Mutating a minibinder against a YbaK domain protein

The starting design is a 90-residue minibinder that lays two helices against its target, a YbaK/aminoacyl-tRNA synthetase-associated domain-containing protein from a Patescibacteria bacterium.

Target sequence: MSKQHRDTILHMVRERNLPHKHDVHEPVRTSQEASDLRGVSMSSGAKAIVVRGKKSKESWLVVIPADRKVDMKTIQQVVGEKLSFHPDVENEFDCEPGSVPPFGSVLGLQTYADNNLEDTLNFNIGLRTDSLQISKTDYLSLETPILGNFSINL

Starting design: DALEELFLVVQYFLSLMRRFRRRERRLEKRLRRAPSGSGSKGGKQSRIRINAIAQQLRSLRERMRQAMQRFQRRMRRLARRMRRERRRDR

Modelled complex:
């Protein structure tokens, strides 16, 4: 399933002939490792975080710059219930550790994307060995997330 | 090969659609059970909550539509590839 996430995302990008860069590399697990390996700033990293409703047990995807933290208060207000970070994302969504892609549309999740995302995004695509770079504009056209201010400074 | 890929793609799509459908049903249930508006602050909070659920439902349905369209395009490509492979084998 992790390979299917990668292949599906690559397919989405390539069938539209969108400019992109796909890197295959040594496994990375942290945003800092990914930034160092790719030779890009942490702020260009798109960090995909799964949150879970304490009452409903439903999940949502929150996409923010890798050098920021989730604004849990704001996400809880928009979702309409108290949330926690999902305890077992990798097993539930068939992603390698640290490789959750910013595409709720391939995970079966609603995506909330932070307005502070940079114009060029870097992220893993289901596998620790595969990174994708695309423009924010193209990401938004593919994923169509709900936009808002969902992050705070570290 | 094309047939093996077909099987994997169909299973992946069915799994994804089951997740979306389950979530859709839960959101619809929450929307039906949301309190009606009133002239109090409770009425304003209810409208905010109803609007949030409705926004999530609209966005979810858009995702389902996009996933369906991607699946259909991928199936058409696989079908064309399999037809080419059959012609070559004749």
């Amino acid at each position: 399933m992790s390979k299917q996430h990668r292949d599906t995302i690559l397919h989405m990008v390539r069938e539209r002939n969108l400019p992109h860069k796909h890197d295959v590399h040594e496994p990375v697990r942290t945003s800092q490792e990914a930034s160092d390996l790719r030779g890009v700033s942490m702020s260009s990293g798109a960090k995909a975080i799964v949150v879970r409703g304490k009452k409903s047990k439903e999940s949502w995807l929150v996409v923010i710059p890798a050098d920021r933290k989730v604004d849990m208060k704001t996400i809880q207000q928009v979702v309409g219930e108290k949330l926690s970070f999902h305890p077992d994302v990798e097993n539930e969504f068939d992603c390698e550790p640290g490789s959750v892609p910013p595409f709720g549309s391939v995970l079966g999740l609603q995506t909330y994307a932070d307005n502070n995302l940079e114009d060029t995004l870097n992220f893993n695509i289901g596998l620790r060995t595969d990174s994708l770079q695309i423009s924010k504009t193209d990401y938004l056209s593919l994923e169509t997330p709900i936009l808002g201010n969902f992050s705070i400074n570290l | 090969d094309a047939l093996e890929e077909l099987f994997l793609v169909v299973q992946y799509f069915l799994s994804l659609m089951r997740r979306f459908r389950r979530r859709e049903r839960r959101l619809e249930k929450r929307l039906r059970r949301a309190p009606s508006g009133s002239g109090s602050k409770g009425g304003k909070q209810s409208r905010i909550r109803i609007n949030a659920i409705a926004q999530q439902l609209r966005s979810l349905r858009e995702r389902m539509r996009q996933a369906m369209q991607r699946f259909q395009r991928r199936m058409r490509r696989l079908a064309r590839r399999m037809r080419r492979e059959r012609r070559r084998d004749r």

On binder helix 1, Tyr12 sits against the target's N-terminus, Leu16, Arg19 and Phe20 meet the target's Ser105–Gly108 stretch, and Arg23 and Arg26 reach its Glu58–Trp60 strand. Binder helix 2 runs from target Trp60 and Ile146, past Gln110 and Glu143, to His11 and Glu15.

All structures and binding outcomes here come from computation, not experiment. Each mutant is built from and compared with the incumbent, the best design so far. Mutations are always in the binder.

1. What do L8V, R23Y and Q56M do together? Leu8 grazes target Gln4, Arg23 hydrogen-bonds to the target's Ser59 backbone and leans on its Trp60, and Gln56 bonds to target Trp60 and the Val79 backbone.

Prediction: The mutant is a poorer predicted binder and is dropped. Val8 rests against target Gln4, and Tyr23 touches target Glu58 and bonds to Trp60, but Met56 only brushes target Val78 and Tyr112. Losing the polar side chain at 56 may be part of the cost.

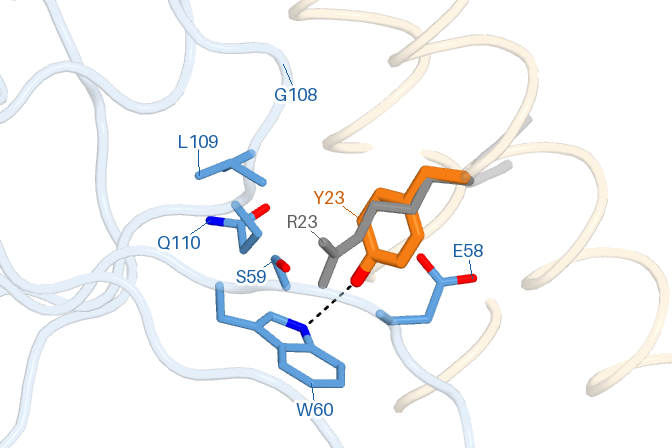
R23Y near target Glu58, Ser59 and Trp60, with the old side chain gray, the new one orange and target residues blue. The close-ups each come from a single predicted structure, whose polar contacts are dashed; only those that persist from model to model count as bonds in the text.

2. How does the design respond to S15V, A52N and S59N? Ser15 has no lasting target contact, Ala52 skims target Val78, and Ser59 bonds to target Gln110 and touches Ile146.

Prediction: Predicted affinity increases, and this mutant becomes the incumbent. Asn52 bonds to the target's Val78 backbone and Asn59 to its Thr144 backbone, while Val15 finds no partner. Binder Arg63 adds a bond to target Thr111. The amides plausibly help by reaching the target's main chain, though neither is tested alone.

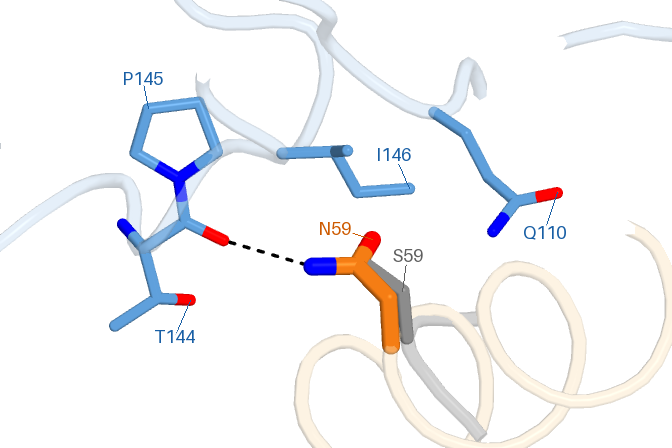
S59N beside target Gln110, Thr144, Pro145 and Ile146.

3. What about Q56E alone? Gln56 now bonds to the target's Val78 backbone and, through its own backbone, to target Gln110.

Prediction: Q56E is expected to enhance affinity and is carried forward. Glu56 bonds to target Trp60 and Tyr112 and lies against Gln110 and Tyr112. A carboxylate can accept hydrogen bonds from both the indole NH and the phenolic hydroxyl, which probably explains the gain.

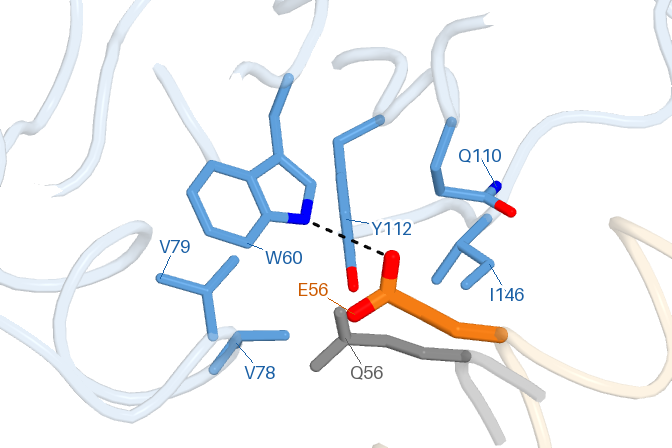
Q56E among target Trp60, Val78, Val79, Gln110 and Tyr112.

4. What follows from L8D, E56F and R63S? Leu8 lightly touches target Gln4, and Glu56 holds target Trp60 and Tyr112. Arg63 contacts target Ser105, bonds to Gln110 and the Glu143 backbone, and forms a salt bridge with Glu143.

Prediction: Predicted affinity decreases sharply, so the incumbent stays. The mutant cannot be placed reliably on the target. Phenylalanine cannot replace the carboxylate's hydrogen bonds and serine is probably too short to reach target Glu143, but the blame cannot be divided.

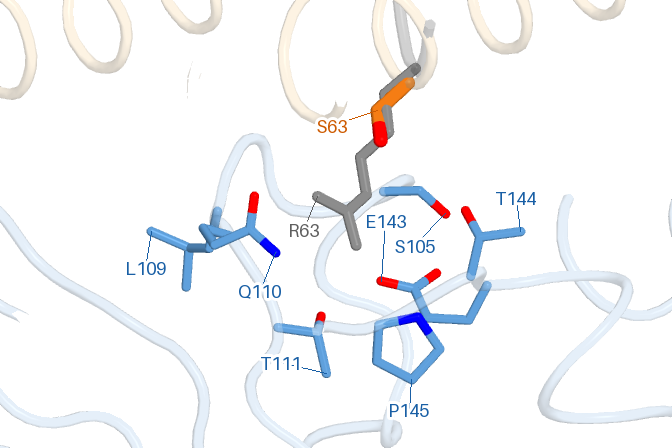
R63S, overlaid on the incumbent's pose, near target Ser105, Gln110 and Glu143.

5. How do Y12T, R19N and R26D fare? Tyr12 lies against target Met1, Gln4, His5 and Thr8, bonding to His5 and the Val106 backbone. Arg19 bonds to the backbones of target Glu92 and Leu107 and contacts Phe93 and Gly108. Arg26 pairs with target Glu58.

Prediction: This mutant is predicted to bind far more weakly and is discarded. No dependable binding mode emerges. All three side chains shrink, and Asp26 would bring a negative charge toward target Glu58, so helix 1 may lose several holds at once.

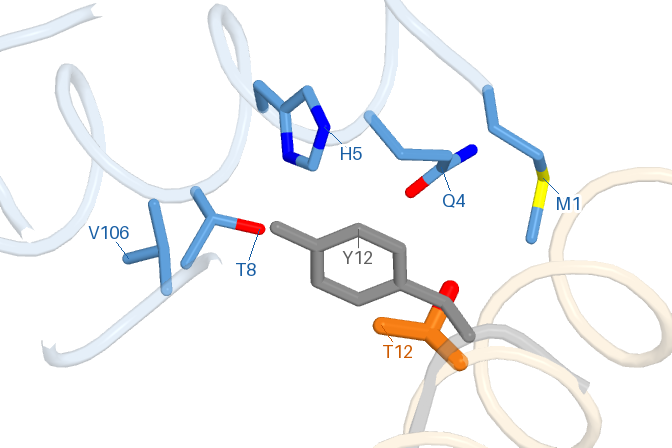
Y12T, overlaid on the incumbent's pose, near target Met1, Gln4, His5, Thr8 and Val106.

6. What is the effect of Y12F, R19Q and R22K? Tyr12 bonds to target His5 and Val106, Arg19 bonds to target Glu92 and Leu107, and Arg22 has no stable partner.

Prediction: The set is predicted to be strongly deleterious and is not kept. Phe12 still touches target Met1, Gln4 and His5 but makes no hydrogen bonds. Gln19 merely grazes target Gly108, and Lys22 remains unengaged. The lost bonds at 12, 19 or both are the likely cause.

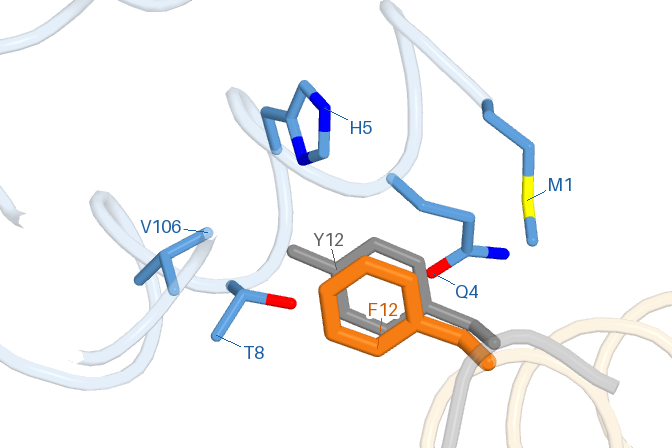
Y12F beside target Met1, Gln4, His5, Thr8 and Val106.

7. What does R19P do by itself? Arg19 spans the target's Glu92 and Leu107 backbones, touching Phe93 and Gly108.

Prediction: It makes a much poorer predicted binder, and the incumbent stands. The model finds no convincing placement. Proline cannot donate arginine's hydrogen bonds and tends to disrupt helices, so both contacts and shape may suffer.

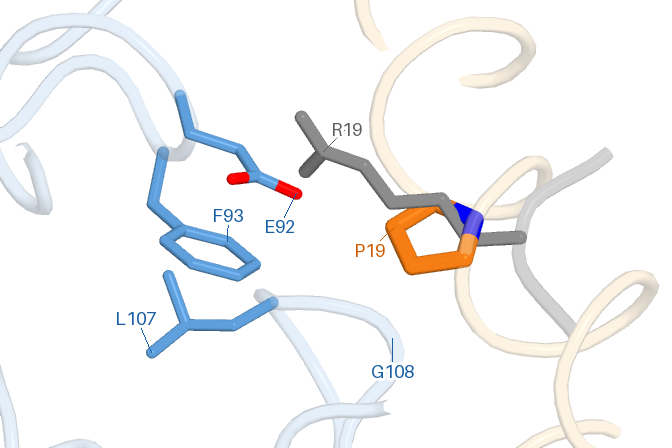
R19P, overlaid on the incumbent's pose, near target Glu92, Phe93, Leu107 and Gly108.

8. What happens with L8G? Leu8 has only a glancing contact with target Gln4.

Prediction: The mutation is predicted to be neutral and is not adopted. Gly8 still skims target Gln4, suggesting that leucine contributes little here. Binder Tyr12 loses target His5 and binder Arg23 slips off target Trp60, at no evident cost.

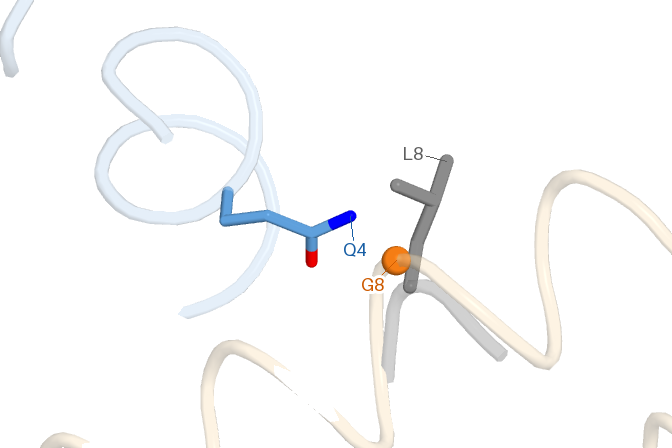
L8G next to target Gln4.

9. What comes of E56Q, N59S and R74M? Glu56 bonds to target Trp60 and Tyr112, Asn59 now just brushes target Gln110 and Thr144–Ile146, and Arg74 bonds to target Gln4.

Prediction: These mutations are expected to reduce affinity and are left behind. Gln56 keeps target Trp60 but loses Tyr112, Ser59 bonds to target Gln110 and touches Ile146, and Met74 settles against target His11. The decline fits the reversal of Q56E, although the other mutations may contribute.

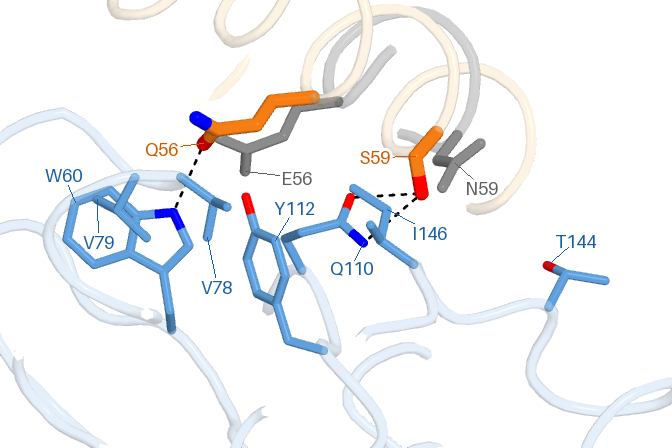
E56Q and N59S near target Trp60, Gln110, Tyr112, Thr144 and Ile146.

10. How do L16F, L60I and R70K affect the design? Leu16 nestles against target Val106 and Leu107, Leu60 grazes target Gln110, and Arg70 lies against target Met12.

Prediction: Predicted affinity decreases steeply, and nothing is carried forward. The complex has no trustworthy geometry. A phenyl ring may crowd the site at 16, but that is conjecture, and even these chemically mild swaps cannot be judged separately.

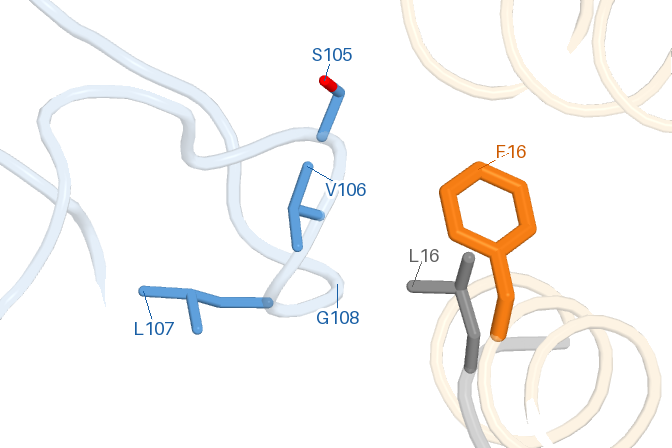
L16F, overlaid on the incumbent's pose, near target Ser105, Val106, Leu107 and Gly108.

11. Where do V9N, L60F and R74F lead? Val9 skims target Gln4, Leu60 skims target Gln110, and Arg74 bonds to target Gln4.

Prediction: The mutant is predicted to bind more tightly and takes over as incumbent. Phe60 lies against target Leu109 and Gln110, and binder Asn59 gains a bond to Gln110. Asn9 stays marginal, and Phe74 has no persistent contact. The ring at 60 may fill space that leucine leaves open, though the gain belongs to the trio.

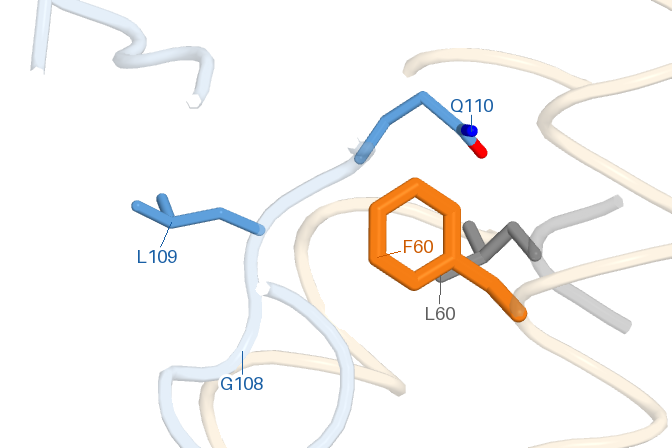
L60F beside target Gly108, Leu109 and Gln110.

12. What does Y12W change? Tyr12 rests against target Met1, Gln4 and His5 and bonds to His5 and the Val106 backbone.

Prediction: Y12W is predicted to be deleterious and is rejected. Trp12 keeps the same N-terminal neighbors but makes neither hydrogen bond. Binder Leu16 loses target Val106, Phe20 loses target Ser105, and Arg63 loses its salt bridge, suggesting that the bulkier ring nudges the binder out of position.

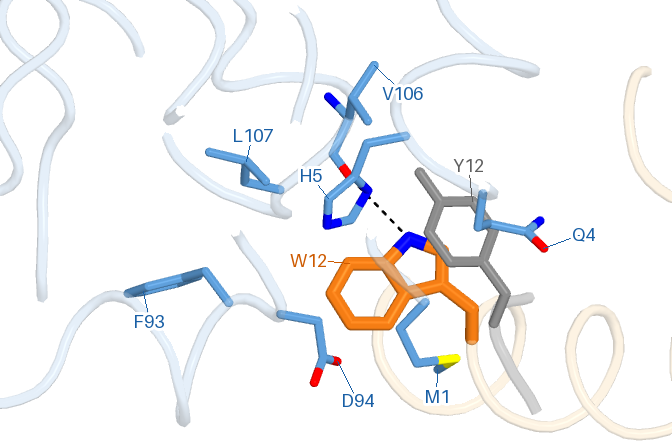
Y12W among target Met1, Gln4, His5, Phe93 and Val106.

13. What results from E62Q, R63Q and R70L? Glu62 has no regular partner. Arg63 touches target Ser105 and holds Glu143 by a backbone bond and a salt bridge. Arg70 now lies along target Thr8 and His11.

Prediction: This is a far poorer predicted binder, leaving the incumbent in place. Gln62 touches target Thr144, Gln63 keeps only the backbone bond to target Glu143, and Leu70 shifts to target Met12 and Glu15. Removing two positive charges near target glutamates could matter, but the contacts identify no single cause.

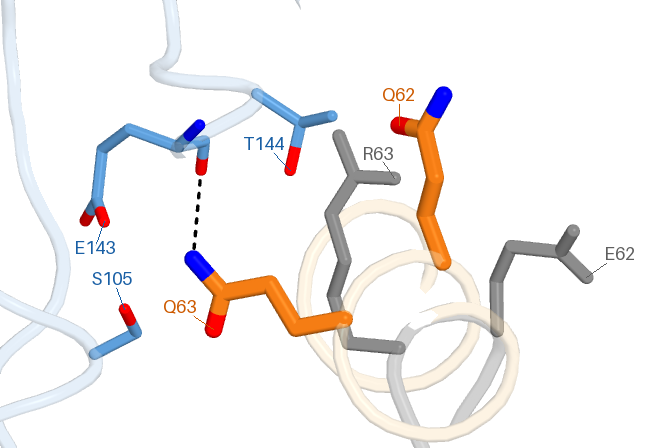
R63Q and E62Q near target Ser105, Glu143 and Thr144, with the incumbent overlaid on the mutant's pose.

14. How does Y12F behave alongside G39R and I48A? Tyr12 bonds to target His5 and the Val106 backbone, while Gly39, in the binder's loop, and Ile48 make no lasting target contact.

Prediction: Predicted affinity is essentially unchanged, and the incumbent is retained. Phe12 contacts target Met1, Gln4, His5 and Thr8, and Arg39 and Ala48 remain unengaged. The hydroxyl at 12 therefore seems dispensable, which points to R19Q as the likelier cause of mutant 6's decline.

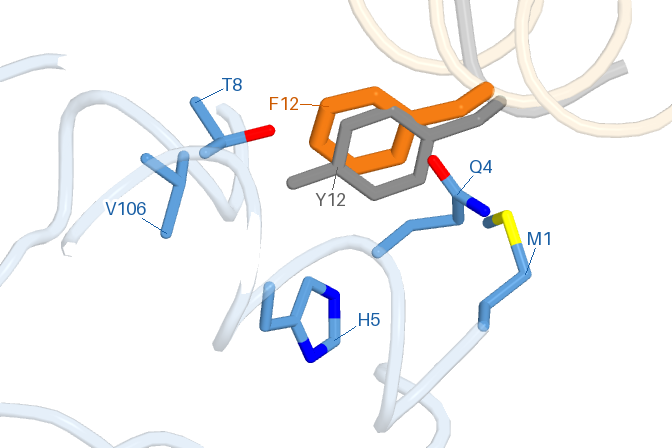
Y12F near target Met1, Gln4, His5, Thr8 and Val106.

15. What about R63Q combined with E5D and R73S? Glu5 has no steady partner, Arg63 touches target Ser105 and pairs with Glu143, and Arg73 pairs with target Glu15.

Prediction: The combination is predicted to be neutral and is not taken up. Gln63 keeps only target Ser105, Ser73 grazes target His11, and Asp5 stays free. Both salt bridges appear expendable, perhaps because water competes for such charges. Suspicion in mutant 13 thus shifts toward R70L or E62Q.

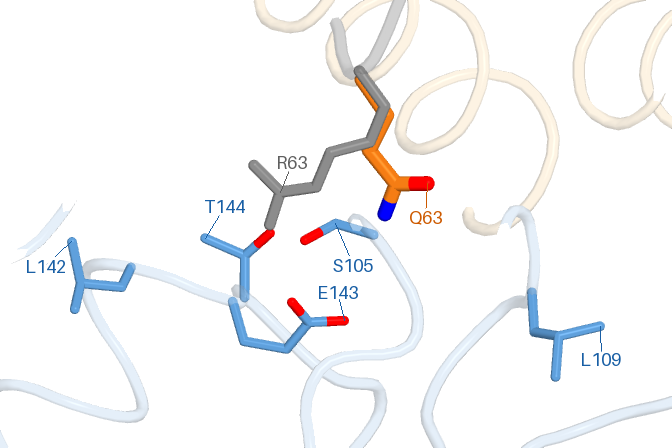
R63Q near target Ser105, Leu109, Glu143 and Thr144.

16. What do N52W, E56Q and R70H bring? Asn52 now rests against target Ile146, Glu56 bonds to target Trp60 and Tyr112, and Arg70 contacts target Thr8 and His11.

Prediction: They are expected to reduce affinity greatly and are set aside. The binder's position on the target becomes uncertain. Reversing Q56E probably costs something, and bulk at 52 or shorter reach at 70 may add to it.

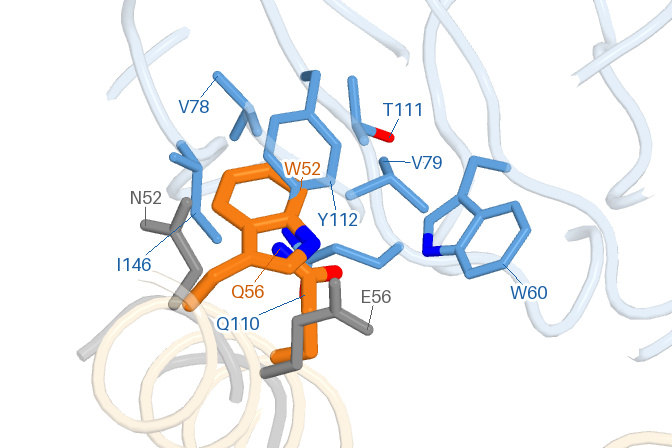
E56Q and N52W, overlaid on the incumbent's pose, near target Trp60, Val78, Tyr112 and Ile146.

The best design overall is mutant 11, which carries V9N, S15V, A52N, Q56E, S59N, L60F and R74F. It has a confidently modelled interface and is predicted to bind far more tightly than the start.

Final design: DALEELFLNVQYFLVLMRRFRRRERRLEKRLRRAPSGSGSKGGKQSRIRINNIAQELRNFRERMRQAMQRFQRFMRRLARRMRRERRRDR

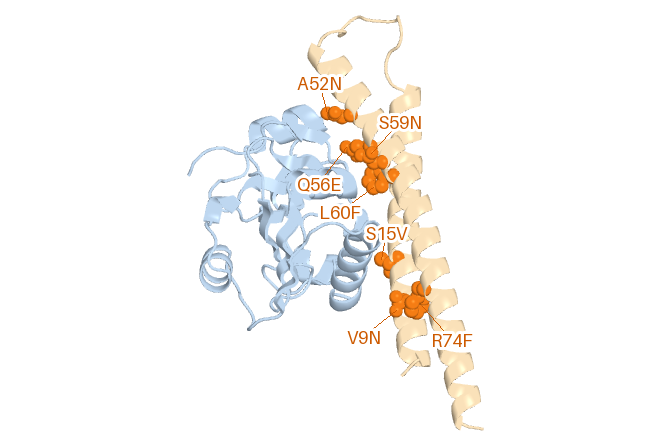
The final complex, with the target pale blue, the binder pale orange and side chains that differ from the start shown as orange spheres.

What does this target want from a binder? On helix 1, the predictions favor tyrosine or phenylalanine at 12 against the target's N-terminus, and arginine at 19 reaching the target's Glu92 and Leu107 backbones. Leu16 and Phe20 cover the target's Ser105–Gly108 stretch, while Arg22, Arg23 and Arg26 pair with its Glu58, though none of these is tested alone.

On helix 2, the clearest preference is glutamate at 56, accepting hydrogen bonds from target Trp60 and Tyr112. Asparagines at 52 and 59, and phenylalanine at 60 against target Leu109 and Gln110, are favored as parts of combinations. Arg70 looks worth keeping, since every mutant replacing it is a much poorer predicted binder, albeit always with other mutations present.

Binder position 8 tolerates glycine, and the salt bridges at 63 and 73 appear optional. The predictions argue against tryptophan at 12 and proline at 19 and, less directly, against shorter side chains at 19 and nonpolar ones at 56.